Side-chain replacements in a minibinder against a NodB homology domain-containing protein

The starting design is a helical minibinder of 93 residues, set against loops and helices of its target, a NodB homology domain-containing protein. All structures and binding outcomes here are predictions, with no measurements behind them.

Target sequence: MIELSAARKTQLKGSNMKYISMMMGALLTVGTAQAQTPPRLRTPFVENWGQVPPAVLDRQAKEFADTYFLEGLGERKEIAFTFDDGPSLDTPALLDLLKKENVKATFFWQGSQIEQFPDTVRRALAEGHTLANHSYNHPDLSKLEENGVWWKDQIERTQQAYQKVVGFQPSMMRPPYGFLNDSQIKSLRDKGMKAILWSVDSADWFHTYQNKMDELASNAIENVIKQYIHPEAIVLMHDSGGRGRKPTIMATSRLIPVLRKQGYQFTTVDKLLNIPAKLAPVKPTPTL

Starting design: MPKIKNLSLKALKFVFAHMYDRYFDNLEIAGYDIDEIDEILDEIGDDPNLLLIFVDALSEEVDTVKEIEDLNNEEMVELMNEVLKKYKEKKSQ

This is the structural model for those sequences.
Amino acid sequence: MIELSAARKTQLKGSNMKYISMMMGALLTVGTAQAQTPPRLRTPFVENWGQVPPAVLDRQAKEFADTYFLEGLGERKEIAFTFDDGPSLDTPALLDLLKKENVKATFFWQGSQIEQFPDTVRRALAEGHTLANHSYNHPDLSKLEENGVWWKDQIERTQQAYQKVVGFQPSMMRPPYGFLNDSQIKSLRDKGMKAILWSVDSADWFHTYQNKMDELASNAIENVIKQYIHPEAIVLMHDSGGRGRKPTIMATSRLIPVLRKQGYQFTTVDKLLNIPAKLAPVKPTPTL
Amino acid sequence: MPKIKNLSLKALKFVFAHMYDRYFDNLEIAGYDIDEIDEILDEIGDDPNLLLIFVDALSEEVDTVKEIEDLNNEEMVELMNEVLKKYKEKKSQ
Repeated sequence: MIELSAARKTQLKGSNMKYISMMMGALLTVGTAQAQTPPRLRTPFVENWGQVPPAVLDRQAKEFADTYFLEGLGERKEIAFTFDDGPSLDTPALLDLLKKENVKATFFWQGSQIEQFPDTVRRALAEGHTLANHSYNHPDLSKLEENGVWWKDQIERTQQAYQKVVGFQPSMMRPPYGFLNDSQIKSLRDKGMKAILWSVDSADWFHTYQNKMDELASNAIENVIKQYIHPEAIVLMHDSGGRGRKPTIMATSRLIPVLRKQGYQFTTVDKLLNIPAKLAPVKPTPTL
Repeated sequence: MPKIKNLSLKALKFVFAHMYDRYFDNLEIAGYDIDEIDEILDEIGDDPNLLLIFVDALSEEVDTVKEIEDLNNEEMVELMNEVLKKYKEKKSQ
């Protein structure tokens, strides 16, 4: 009997499209036995909530392995903490914490926020953090593919905001909600850019909403990250939103020594993936 | 695509938290007094009955979570402002 069990793989999502998996006793096959890896936490709340299905993320990462990343290779005990949606009024306190702990992080910031907080952007760069593009004002980019709107109005506009504030354009972007079409990924590749997703979703925005006491929210965020952390993880957090990100900062503060005791080092996404942090300088457009 | 009005209460809390998160990031665009808006959004977040009134108002404007995710920040603020206006009308009845 070998329904090897398809049922047993109730939590084995990435390879269920064929029932060639395993046979024990049995046989078959040539099956595709796969090494069991721990599941990644892409979205812990509601199935099909509007997040990219894990199978789509896995396919895109495999098909576009030079451009689209969910995590590192899993070989080193390194972690990239990443923070979306800022800068905000909370970002300086986060930078203070990271400086105190001597941790460099990666920030995926929105162009509209970069324009509001240019001094914070300059500070993050000066303190050794990696800057990256998170659209201009956070629509689902996959809806905007026609006529190049996603590129002009969201990505390029944010690259120009960075160019004005820090004098360069980042090589990395993270799409709002994780959505990109294959053609958009190909466009990023052609421009030398990279799409960075994540392997551990902290859900800090929801835990902060659900738990009005900062300590409870911080504990929930910390526990999710501790439970799912793995070598070369890219951890999704936010430095903007809601009433603020004090619980995220508290959780980060507690996680750093705990994960160091487990042998982890903290790094930026560009170093974790061995990719450039900055695009080559853009040739000036001729005037007149 | 599940319609918002058909989601479980747990999922509806996620919808509200999502909109809440983006709305506060953009309050300067909305032009509201931050303390007044903060109090209204707390009410909705803390009371499932008020959340359901909010969801009833939201469902008149959009059908799915995807329609919310399609909006940029400015369009999201406009949506939330319209939904809160309807919520106040429904709550007072």

Binder helix 1 supplies much of the interface. Its F14, A17 and H18 lie among the target's aromatic W49, Y177, W205, F206 and Y209, while its Y20, D21, F24 and D25 follow the target loop from S240 to R243. Helix 2 forms salt bridges with target K212 and R243, and the region spanning helices 4 and 5 meets target N137 to K143. Each variant is built on and compared with the parent sequence, meaning the best design so far.

Would the D25G variant bind more weakly than the starting design, or more strongly?

Result: Much more strongly, by prediction. Binder D25 hydrogen-bonds to target S240 and the backbone of G241, whereas glycine only grazes target G241 and G242. Those bonds may not repay the cost of fitting a charged side chain so close to the loop. D25G is carried forward.

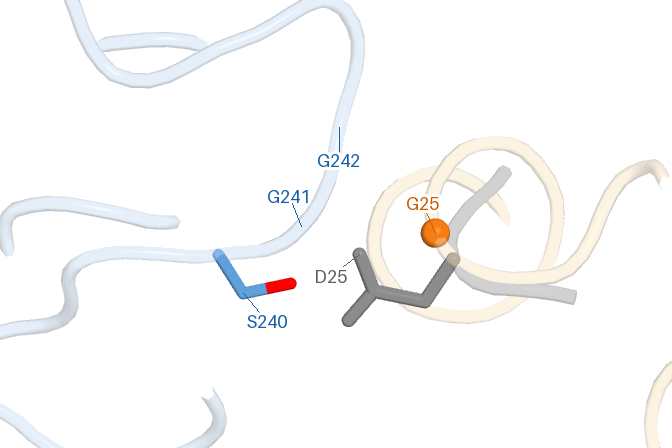
D25G, with the old residue in gray, the new one in orange, and target S240, G241 and G242 in blue. Throughout, dashed lines are the polar contacts of just the one model drawn; the text follows the consensus of the predictions, so the two can differ.

Would N72V be preferred over the parent sequence for engaging the target?

Result: No, the parent is predicted to bind far better. Either residue in this binder loop rests against target N137 and P139, but with valine, binder E69 loses contact with target Y177. A branched side chain may suit the turn between helices poorly.

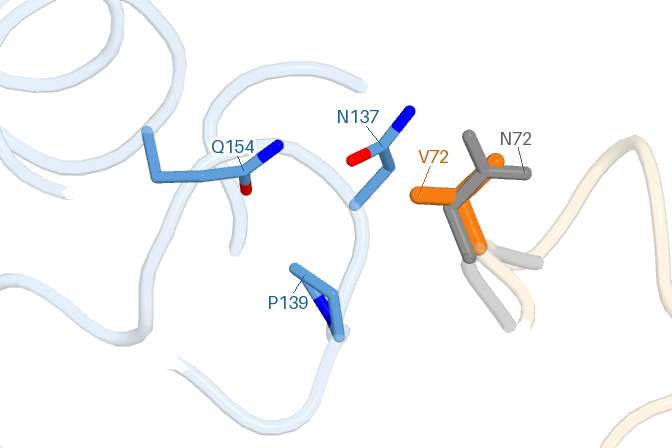
N72V beside target N137, P139 and Q154.

Is D42M expected to increase affinity for the target?

Result: No, little change is expected. This helix 2 position trades a salt bridge with target R243 for packing against target K212, and binder Y20 also lets go of R243. Those links appear dispensable or replaceable, and the parent stays.

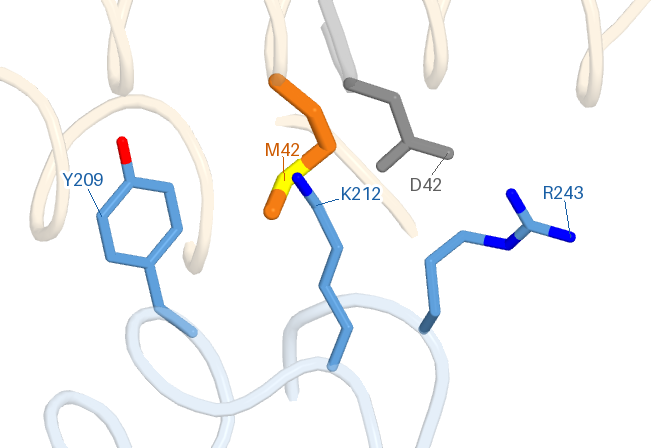
D42M near target Y209, K212 and R243.

Does N73H make the binder–target association less stable?

Result: Yes, the modelled association is far less stable. Histidine in helix 5 keeps the hydrogen bonds to target Q110 and N137 and adds contact with H138. However, the binder shifts, losing the bond from its H18 to target Y177 and the packing of its D21 against target G241. The ring probably fits only at the expense of helix 1.

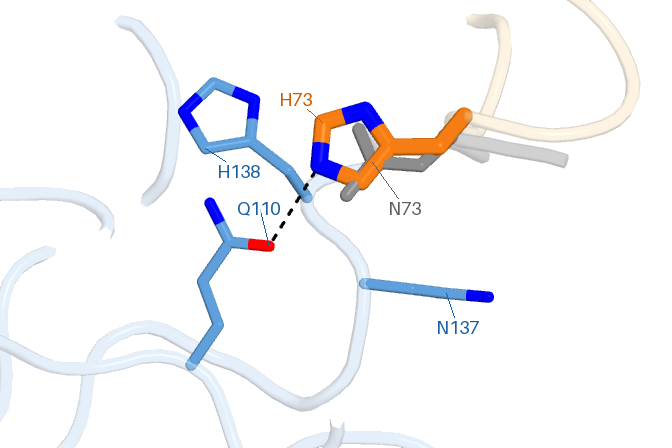
N73H with target Q110, N137 and H138.

Which word fits the binding of the Y20Q variant: stronger or weaker?

Result: Weaker, as computed. Binder Y20 lies against target Y209, G242 and R243, hydrogen-bonding to the last. Glutamine keeps only Y209, adding a backbone hydrogen bond there, while binder F16 loses its own contact with that ring. Reduced packing may be responsible, although D42M suggests that losing R243 is not explanation enough.

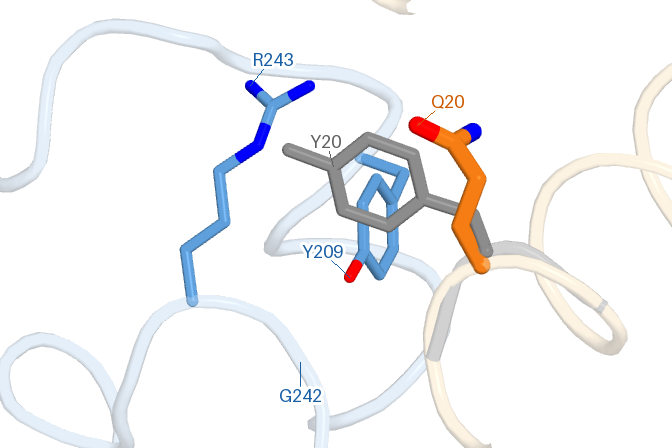
Y20Q beside target Y209, G242 and R243.

Is E28R a gain-of-affinity replacement?

Result: Yes, predicted affinity improves. Glutamate at this helix 1 position only brushes target Q116. Arginine forms a salt bridge with target D90 and lies against target R243, and binder I29 gains a backbone hydrogen bond to target Q116. A long, positive side chain seems well matched to the nearby aspartate. E28R joins D25G in the parent sequence.

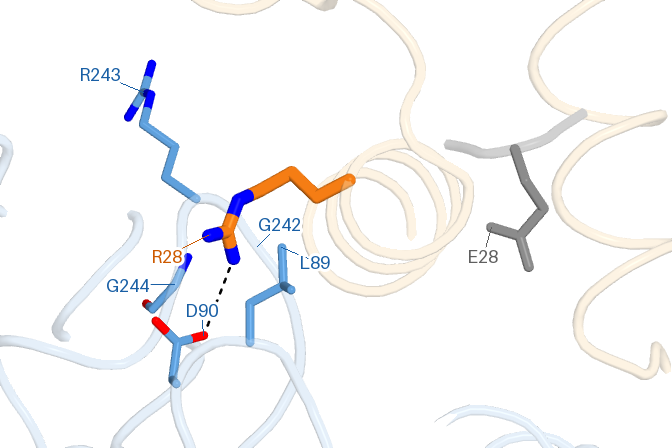
E28R near target L89, D90 and R243, with the old binder laid onto the new pose.

Would the E69L variant bind more weakly than the parent sequence, or more strongly?

Result: Far more weakly, the prediction suggests. In helix 4, E69 rests on target Y177 and shares a backbone hydrogen bond with target D140, despite their like charges. The variant cannot be placed reliably on the target, so its contacts cannot explain the loss or show that glutamate is required.

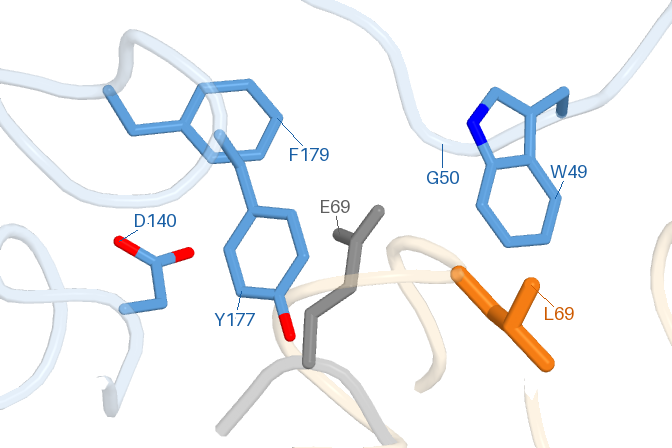
E69L laid onto the earlier design's pose, near target W49, D140 and Y177.

Would K66E be preferred over the parent sequence?

Result: No, neither is predicted to bind better. Lysine in helix 4 pairs with target D140, and glutamate pairs with target K143 instead. Binder D46 also loses a salt bridge to target K212. The reversal is probably tolerated because this patch offers a partner for either charge.

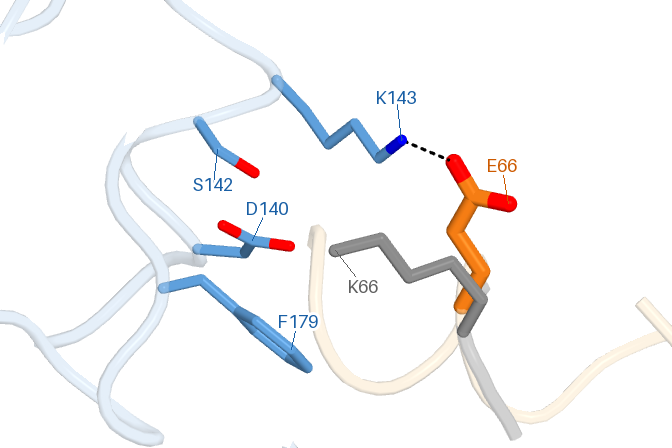
K66E near target D140 and K143.

Is P2V expected to raise the binder's affinity?

Result: No, it is expected to stay about level. Proline and valine both touch target N48 from the binder's N-terminal loop, so one small nonpolar residue seems to serve as well as the other. Binder D21 loses contact with target W205 at no evident cost.

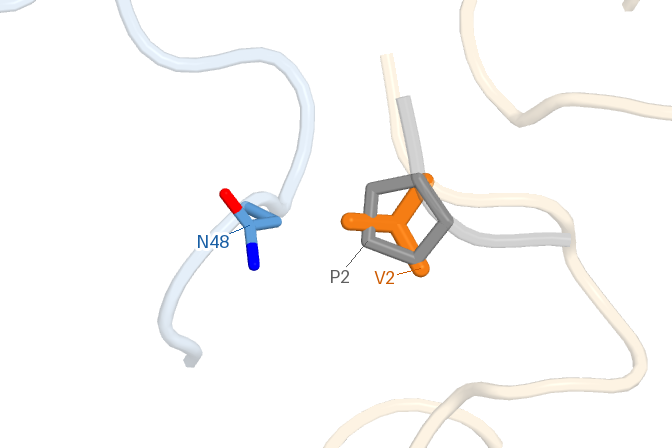
P2V beside target N48.

Does R28A destabilize the association with the target?

Result: Yes, computed stability falls. Alanine makes no lasting contact, so the salt bridge to target D90 and the packing against target R243 disappear, as does the bond from binder I29 to target Q116. This suggests that E28R helps through what arginine adds, beyond simply removing a negative charge. R28 stays.

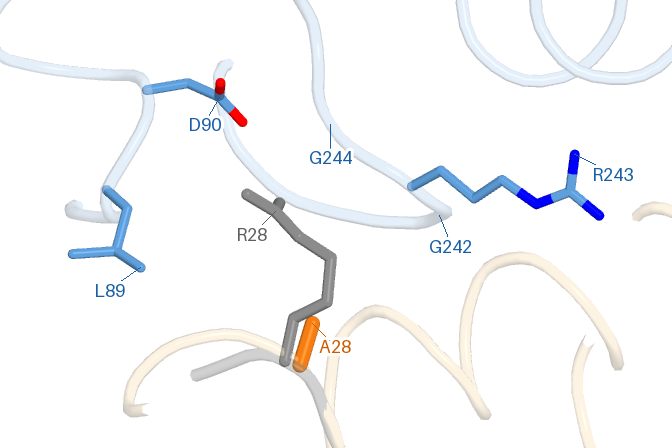
R28A near target L89, D90 and R243.

Stronger or weaker: which describes the binding of the F24L variant?

Result: Stronger, as modelled. Phenylalanine in helix 1 touches target G242 and R243, and leucine keeps only G242. Binder I34 now meets target R243, and binder A17 meets target W205. The smaller side chain may let the surrounding helices settle more snugly. F24L is carried forward with D25G+E28R.

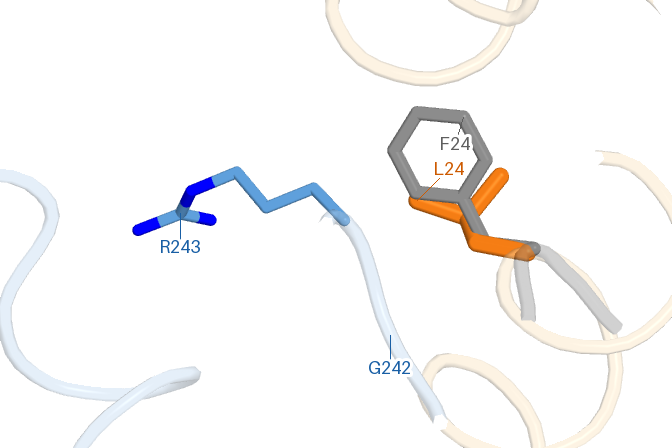
F24L beside target G242 and R243.

Does I29W count as a gain-of-affinity replacement?

Result: No, it reduces predicted affinity. Isoleucine in helix 1 sits against target S88 and F117, with a backbone hydrogen bond to Q116. Tryptophan keeps F117, touches Q116 and bonds to target Q113, but gives up S88 and the backbone bond. Binder A17 also leaves target W205. Despite new contacts at target W49 and G50, the bulky ring may seat the helix less well.

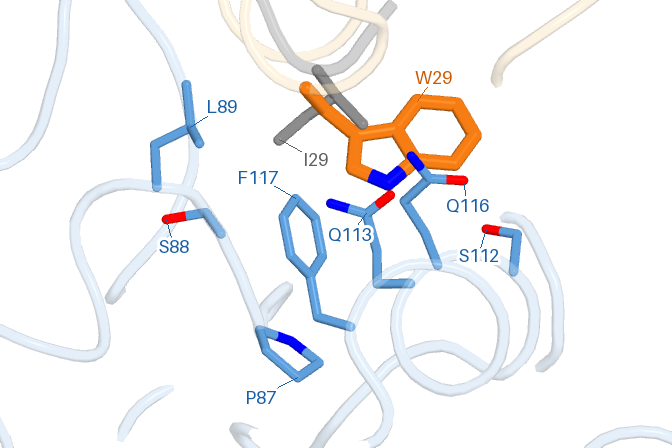
I29W among target S88, Q113, Q116 and F117.

Would V65W weaken binding relative to the parent sequence, or strengthen it?

Result: It is expected to weaken binding greatly. Both residues reach target W49 from helix 4, but with tryptophan, binder H18 loses its hydrogen bond to target Y177, and binder I29 loses its links to target S88 and Q116. Although binder V15 gains contact with W49, the added bulk probably pushes helix 1 out of place.

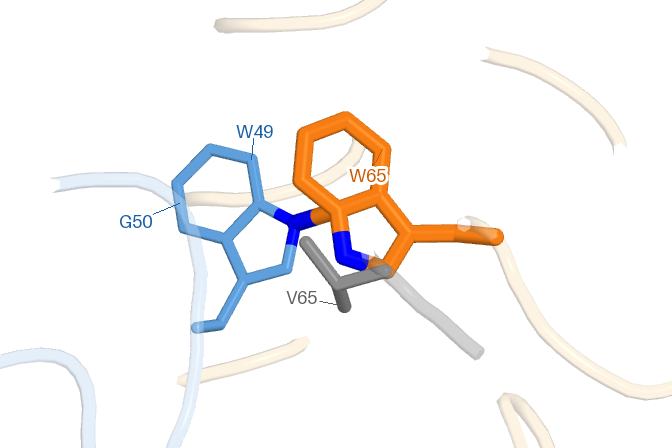
V65W beside target W49 and G50.

Would L7N be favored over the parent sequence for engaging the target?

Result: No, their computed binding is about equal. In the binder's N-terminal loop, packing against target N48 gives way to a hydrogen bond with it. Binder E69 moves from target G50 to W49, and binder A17 loses target W205. This site appears to accept polar or nonpolar contact.

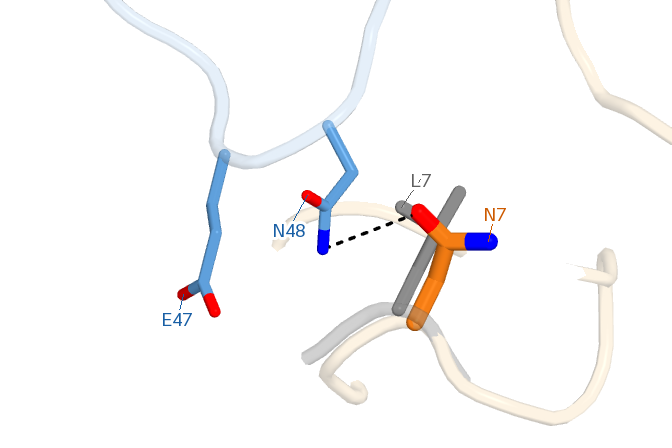
L7N near target E47 and N48.

Is E69L expected to increase affinity now that the parent sequence carries F24L?

Result: No, essentially no change is expected. Leucine retains the packing against target G50 and Y177 and the backbone bond to target D140, without the like charge, and binder V15 gains contact with target W49. The same replacement fares far worse before F24L, so its effect may depend on the background, or the earlier result may reflect an uncertain pose. E69 stays.

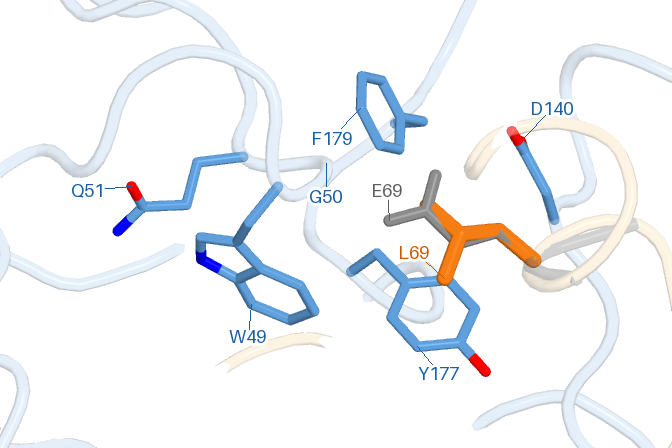
E69L among target G50, D140 and Y177.

Does Y20A make the complex less stable?

Result: No, predicted stability is about the same. In this parent, binder Y20 touches only target Y209, and alanine does likewise. Binder V15 and L41 gain contacts while A17 and I29 lose some. The ring thus seems unnecessary here, and the Y20Q loss may be specific to glutamine or to that earlier parent.

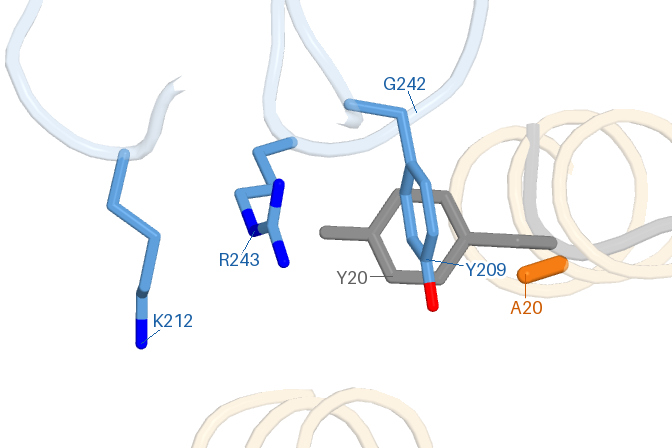
Y20A near target Y209, K212, G242 and R243.

The best design overall is D25G+E28R+F24L, predicted to bind far better than the start and to form a confidently modelled interface.

Final design: MPKIKNLSLKALKFVFAHMYDRYLGNLRIAGYDIDEIDEILDEIGDDPNLLLIFVDALSEEVDTVKEIEDLNNEEMVELMNEVLKKYKEKKSQ

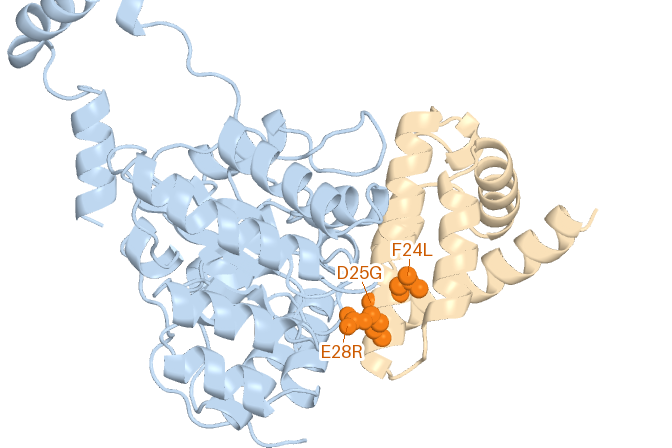
The final complex, with the target in pale blue, the binder in pale orange and the side chains that differ from the start as orange spheres.

The predictions favor a binder whose helix 1 fits closely along the target loop around G242. That means glycine at binder position 25, which shares a backbone hydrogen bond with G242 in the final model, and leucine over phenylalanine at 24. They also favor arginine at 28 to reach target D90, and isoleucine at 29 against target S88 and F117. Binder F14, A17 and H18 cover the target's aromatic patch and binder D21 pairs with target R245, although no variant replaces these four.

Elsewhere, the predictions favor a compact valine at binder position 65 against target W49, and asparagines at 72 and 73 beside target N137. Binder positions 2, 7, 42 and 66 tolerate the replacements tried, while 20 and 69 give mixed results. The choices to avoid are tryptophan at 29 or 65, valine at 72 and histidine at 73, each of which still touches the target but costs modelled contacts elsewhere in the interface.